The surface this binder covers is mostly helical, edged by loops, and mixes nonpolar side chains with charged ones. It belongs to a phage tail assembly protein from Enterobacterales, and the sequence used may be just one domain of it.

The target sequence: MQFTETGTLAYGVQHNGVIHRDFEIRLQTVGDEIEVVAEVGSDIVDANFTVHLLARTLLRLGSIPAEEITPELLKDNLIYEDYTALLKAGRGAKKKLMDMKNGSETTDSTASSSASSDSLKPTSDA

The starting design, a 93-residue minibinder: EKYEIILFKSKNGSYIYLEIEESDEAGEGVDVYVVSFYFSDKNGNKKLLLRNFIFIDEDEEFENEEELIAELLDEAFYYNFYRFLLFIREFLQ

Co-folded model of the target and the binder:
């Protein structure tokens, strides 16, 4: 299941001499966190861990090829205001999901029947 | 102001807790909160385990302080669920 938010960075990220500002970001999953821990460790404080997560959840940043949206690109080029914009957008995607659940939960029996045949990852409701 | 919440306490006197404090360095249109997870040994020596910056739309309203704290906890645990489980596992061994 993939919920996304789109937006435009204030400053943008430079890649090969071009500044890219349009983005689309998806919800982070437990799998993203697991992979980042394997890559950089679990006790990293602060922004480095978060930037690695952002590199995984950024579906699109201008016309930059997805495989080139790396933690290093973001660390080297993402200005603080744009960093906070991406984090706010991630929260916005989560809020979209919560709004859908609340509507679905208020019609509890229909929420059961609205479970689609889409291949959803089993969420271990932790 | 700071809010401290003890999450786990072991029989030998060590514990994991978190602190929540508002940052004076606000981003444009957001309030910034810092949620920090600490380990403290039985002698009071503490180690920072992880720290999150949570950005709340400054126009977002909460009924009371408890609702704000609950939202900040939800955000911190949502994005760090796996790392938090690893810290708990290490703490319990």

Every structure here is a prediction, and every outcome comes from comparing computed interfaces, with nothing measured. Each mutant is a set of changes to the binder, made on the running best and compared with it. The starting design cannot be placed reliably on the target, so at first we have no contacts to reason from.

We begin with F55W/E71K, which enlarges an aromatic residue on the binder's fourth strand and reverses a charge on its helix. Neither old residue has a known partner. The mutant ranks lower. It too lacks a dependable position on the target, so the structures cannot tell us which change is responsible.

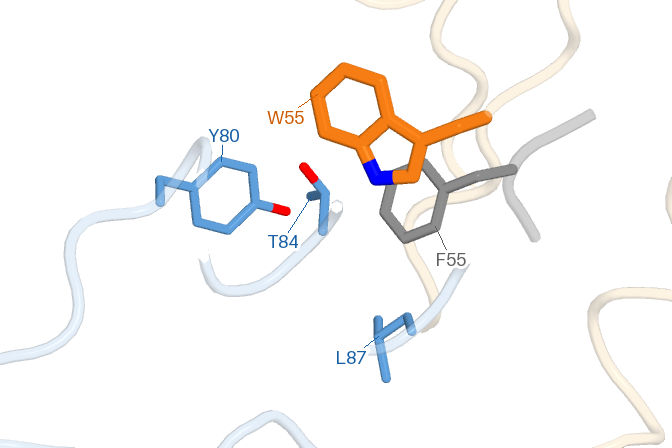
F55W near target Y80, T84 and L87, with the old side chain in gray, the new one in orange and the target's residues in blue. Dashes in these pictures mark polar contacts in a single prediction; the text follows the consensus of the predictions, so the two can differ.

E60D/F87S shortens an acidic loop residue and swaps a phenylalanine on the helix for a small polar side chain, again with no contacts to go on. This pair ranks below the starting design. Its placement remains uncertain, and there is no interface from which to read a cause.

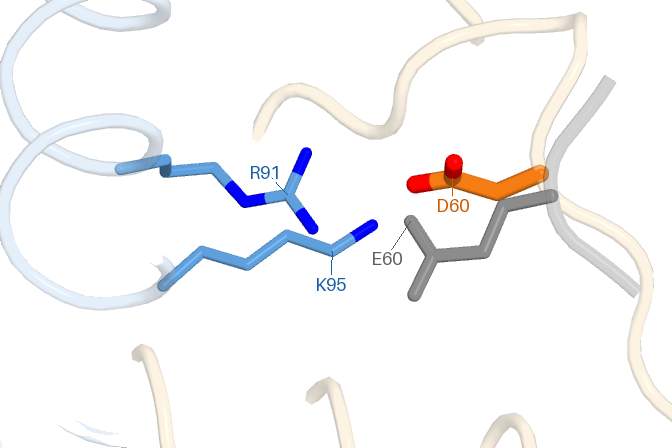
E60D, shown with target R91 and K95.

R51K/E75D keeps both charges while altering the side chains that carry them, one on the fourth strand and one on the helix. The old residues have no assignable partners. The ranking is essentially unchanged, and the starting design stays. Contacts do appear, though: binder K51 grazes target I44 and V45, while binder D75 lies against target R91 and forms salt bridges with it and K94. An acid makes chemical sense there, even without a gain.

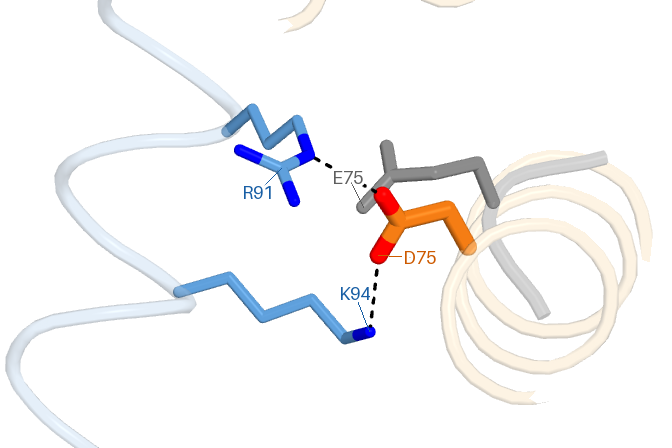
E75D beside target R91 and K94.

Y79L is a single change on the helix, replacing a tyrosine whose contacts are likewise unknown. It ranks higher and becomes the running best. The binder now has a defined position, with the backbone of L79 hydrogen-bonded to target Q28. Since that bond does not use the side chain, I suspect the smaller leucine simply lets the helix settle closer to this target loop.

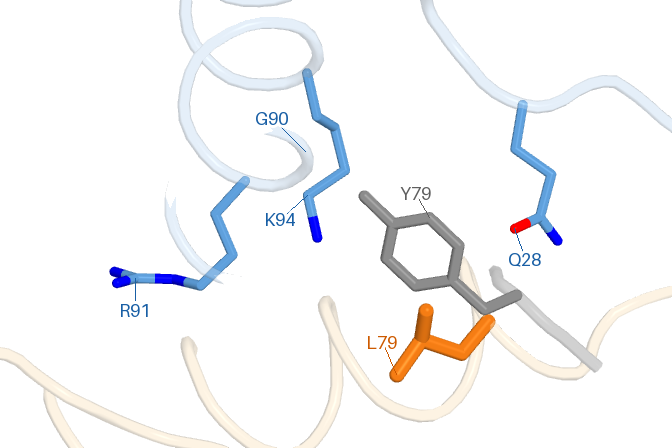
Y79L, with target Q28, G90, R91 and K94 around it.

In E25R/F55V/R89K, only F55 starts with steady contacts, resting against target Y80, Y83, T84 and L87. E25 is in a loop and R89 is on the helix. The mutant ranks far higher, and all three changes are carried forward. Binder R25 lies against target Y80 and makes a backbone hydrogen bond to it. V55 meets target T84, L87 and K88, binder D57 also reaches K88, and binder K89 stays clear of the interface. A compact, strand-favoring valine may let the sheet sit better on the target helix, which would fit the earlier result with tryptophan, but no change is isolated here.

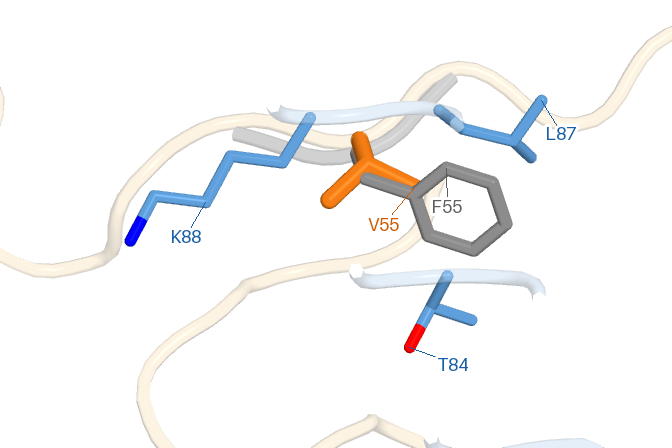
F55V against target T84, L87 and K88, with the old binder laid onto the new pose.

E75Q/R83N removes two charges from the helix. E75 touches target R91 and pairs with K94. R83 lies across target E33, V37, S42 and F49, bonding through its own backbone to E33 and also to the backbone of S42. The ranking drops sharply. The binder can no longer be placed with any certainty, plausibly because glutamine cannot keep the salt bridge that aspartate could, and asparagine is too short to span the arginine's site. Either loss could dominate.

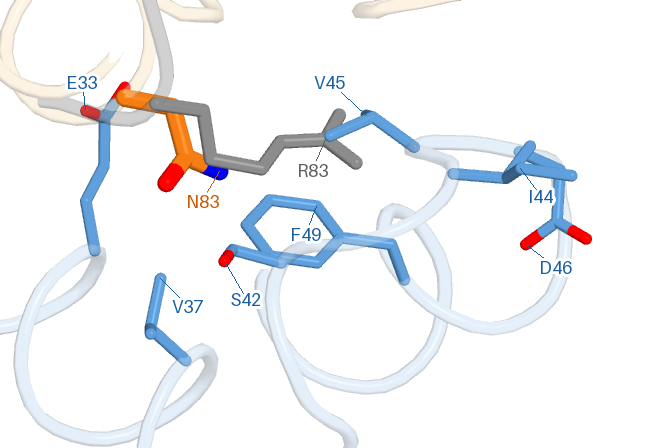
R83N amid target E33, V37, S42, I44, V45, D46 and F49.

L73F puts an aromatic ring at a helix position where leucine has no lasting contact with the target. It ranks about level with the running best and is not kept. The phenylalanine finds no steady partner either, so the extra nonpolar surface probably has nothing on the target to act on.

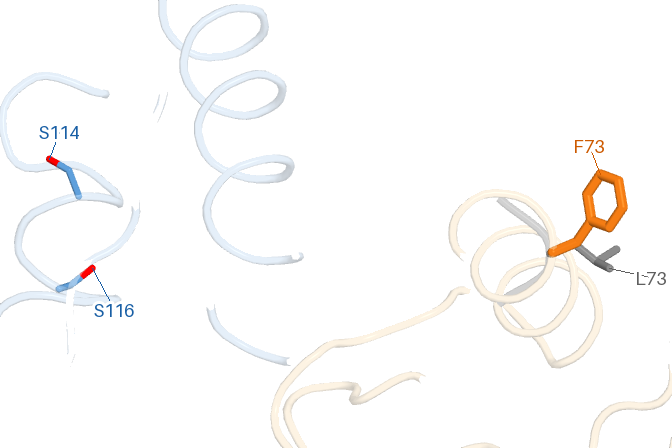
L73F, shown with target S114 and S116.

I56L moves the branch point of a fourth-strand side chain that leans on target R91. The ranking holds steady, so isoleucine stays. Leucine makes the same contact, which suggests that the long stem of the arginine accepts either nonpolar shape.

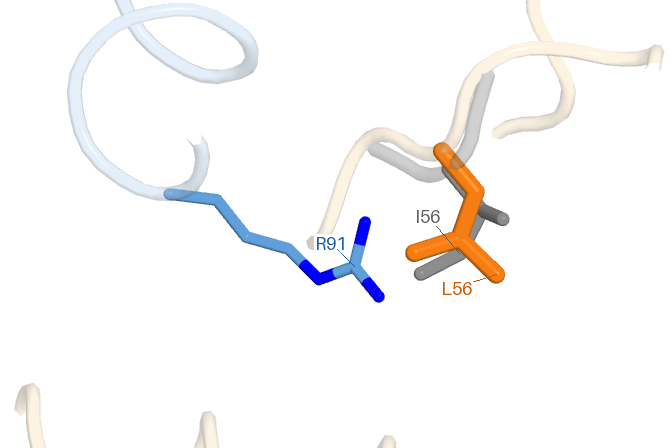
I56L next to target R91, with the old binder laid onto the new pose.

E60K/N80S/Y82R touches both the loop and the helix. E60 forms salt bridges with target R91 and K95, and N80 only brushes target E33. Y82 covers target E33, I34 and V37 while its backbone bonds to E33. This mutant ranks much lower. No reliable placement survives. Lysine at 60 would face two positive charges, and arginine at 82 would bring a charge to a partly nonpolar patch, so there are two reasonable suspects that we cannot separate.

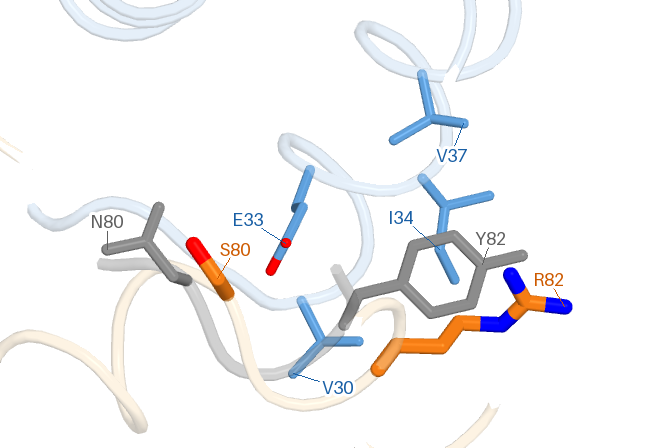
Y82R and N80S near target V30, E33, I34 and V37.

With R51Q/A70K, the strand gives up an arginine that just reaches target D46, and the helix gains a lysine where alanine has no steady partner. The result ranks neither higher nor lower, and both changes are set aside. Binder Q51 skims target V45, and K70 makes no lasting contact. The positive charge at 51 seems to contribute little.

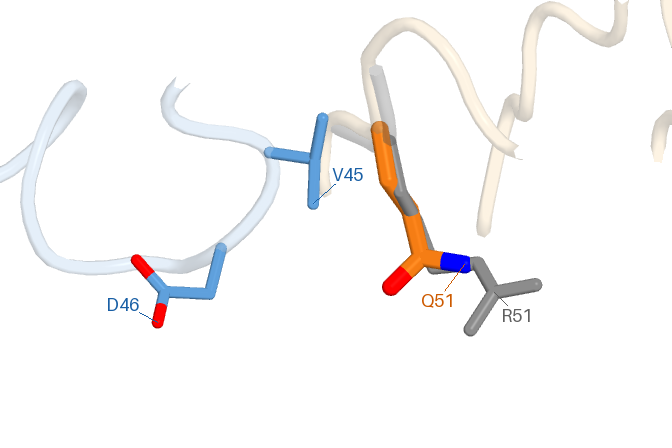
R51Q beside target V45 and D46.

R51E/E61R reverses two charges: that same arginine, lightly touching target D46, and a loop glutamate with no persistent contact. It ranks higher, making this the new running best. Binder E51 now forms a backbone-to-backbone hydrogen bond with target V45, while R61 remains unengaged. The strand may be lying better against the target loop, but the contacts do not explain why glutamate would allow this when lysine and glutamine do not, and R61 could be acting indirectly.

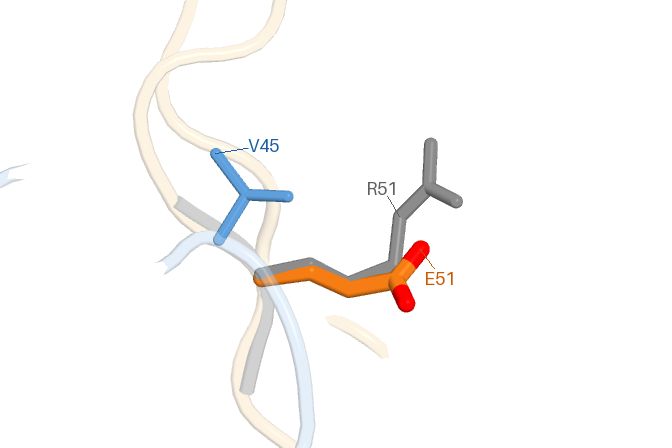
R51E and target V45, with the old binder laid onto the new pose.

E63K/Y82S combines a charge reversal at a loop position free of steady contacts with a trimming of the tyrosine that covers target E33, I34 and V37. The mutant ranks far below the running best. Binder S82 keeps the backbone bond to target E33 and adds another hydrogen bond to it, but no longer reaches I34 or V37, and K63 finds no partner. The binder shifts, losing the bond from its E51 to target V45 and the close fit of its R83 against target E33. Together with Y82R, this suggests that the ring's nonpolar cover matters more than an added polar contact, although neither substitution is tested alone.

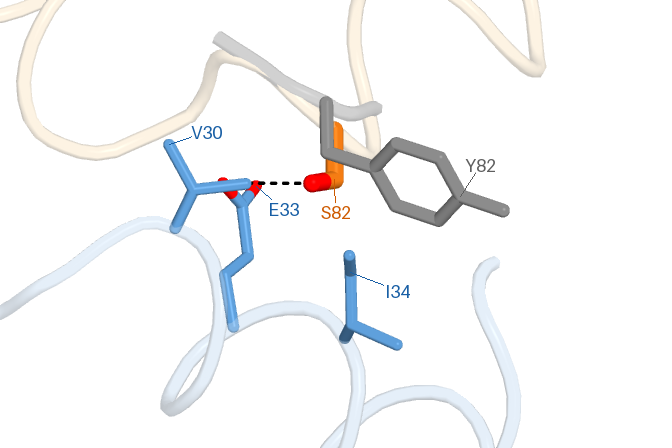
Y82S near target V30, E33 and I34, with the old binder laid onto the new pose.

G27V/F53L alters two neighbors of target Y80: a loop glycine that hardly reaches it and a strand phenylalanine that rests on it. The pair ranks above the running best and replaces it. Binder V27 now sits against target Y80, and binder L53 touches target Y80, Y83 and L87, although binder R25 gives up its backbone bond to Y80. Valine supplies a side chain where there was none, and leucine may fit the helix surface better than a flat ring does, so either could account for the gain.

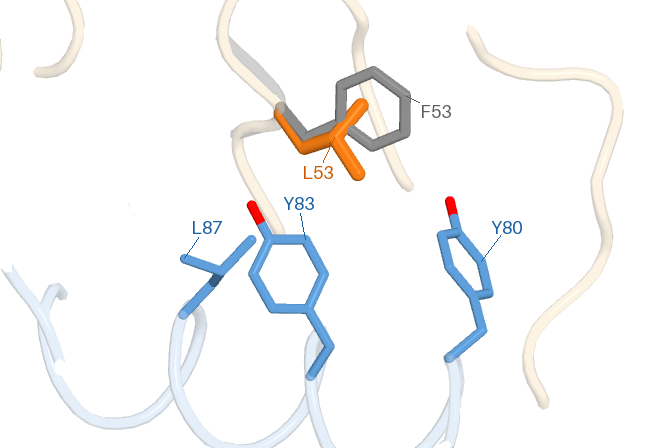
F53L against target Y80, Y83 and L87.

L50F/F87K works at the rim, where L50 on the strand grazes target V45 and F87 on the helix grazes target S42. There is no real movement in the ranking, and the running best stands. Binder F50 touches V45 just as lightly, while binder K87 gains a salt bridge with target D43. An ion pair at the edge of an interface competes with water, which may be why it adds so little.

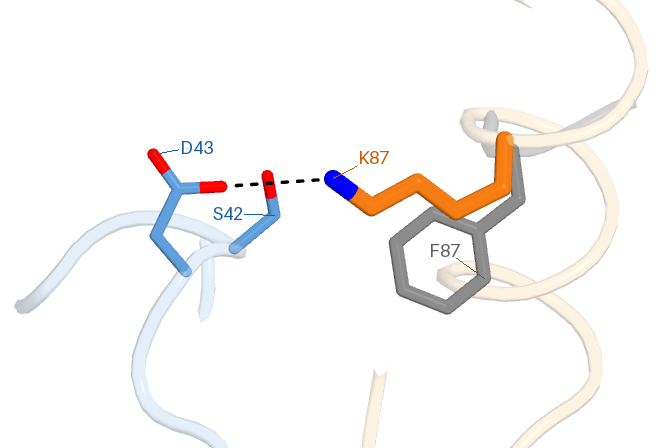
F87K beside target S42 and D43.

V32I/F91I slightly enlarges a third-strand residue that is in faint contact with target Y80 and T84, and replaces a helix phenylalanine that has no steady partner. This mutant ranks higher, and both changes are kept. The binder adjusts its position, and its I32 now fits snugly against target Y80 and T84, while its I91 stays out of contact. The extra carbon probably fills a small gap, though the shift leaves room for an indirect effect from position 91.

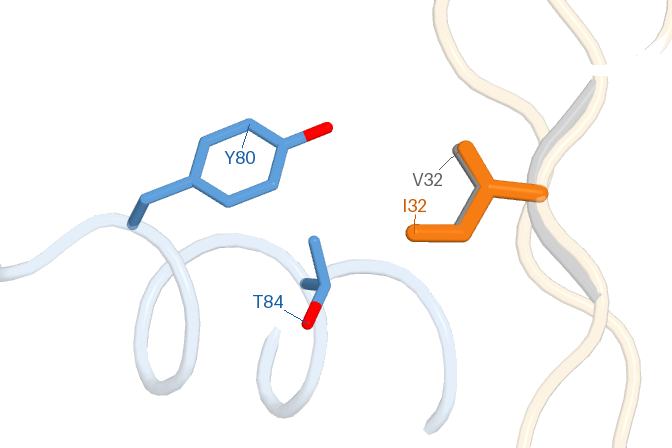
V32I against target Y80 and T84, with the old binder laid onto the new pose.

L49H/E65K changes a strand leucine that skirts target I44 and V45, and a helix glutamate in passing contact with target D125. It ranks lower and is dropped. Binder H49 retains the light contacts and K65 has no steady ones, but two hydrogen bonds disappear elsewhere, from binder E51 to target V45 and from binder R83 to the backbone of target S42. A more polar residue beside this nonpolar stretch may unsettle the fit to the loop, though the two changes are not separated.

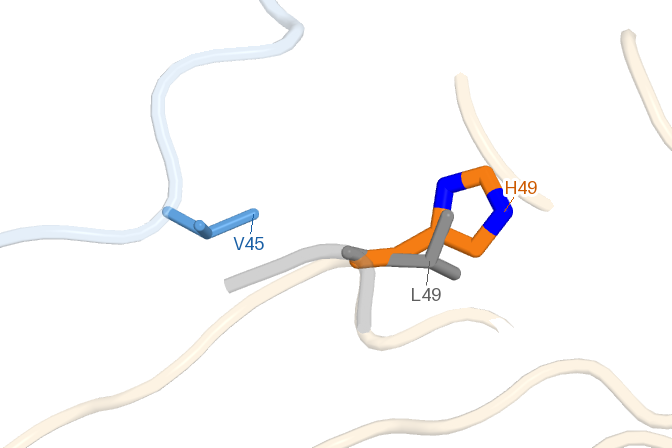
L49H next to target V45.

The best design overall is therefore the one reached with V32I/F91I, carrying E25R/G27V/V32I/R51E/F53L/F55V/E61R/Y79L/R89K/F91I. It ranks far higher than the start, and its interface is predicted with confidence.

Its sequence: EKYEIILFKSKNGSYIYLEIEESDRAVEGVDIYVVSFYFSDKNGNKKLLLENLIVIDEDERFENEEELIAELLDEAFYLNFYRFLLFIKEILQ

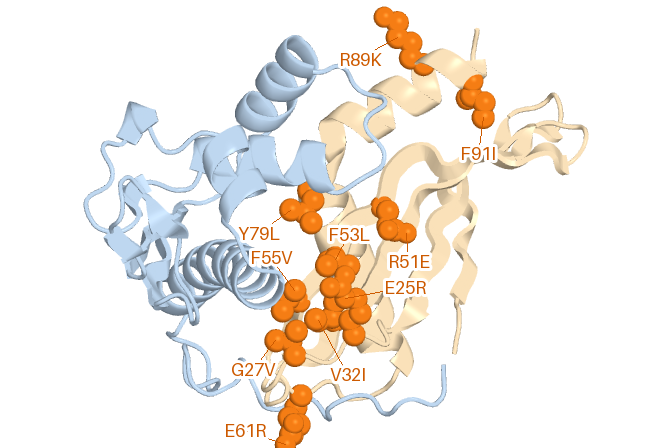
The whole final complex, with the target in pale blue, the binder in pale orange and the side chains that differ from the start as orange spheres.

Against this target, the predictions favor medium-sized aliphatic side chains over the helical patch of Y80, Y83, T84 and L87, supplied by binder V27, I32, L53 and V55. They favor acids facing the target's basic residues: binder D57 at K88, E60 at R91 and K95, E71 at R91, and D74 and E75 at K94. Beside target R91, binder position 56 takes isoleucine or leucine equally well.

On the binder's helix, Y78 lies against target L27, Q28 and K94, leucine is preferred to tyrosine at 79, and F81 meets target V30. The predictions favor keeping an aromatic ring at binder 82, over target I34 and V37, and a long arginine at binder 83, reaching target F49 and the backbone of S42 and I44. Binder E51 ties the strand to the backbone of target V45.

The things to avoid, judging from mutants with several changes at once, are removing or reversing the acids that face the basic patch, giving up the tyrosine at 82 or the arginine at 83, putting large rings at 53 and 55, and disturbing the backbone bonds to the loop around target V45. Extra bulk away from the interface and an added salt bridge at its rim bring no predicted gain in binding.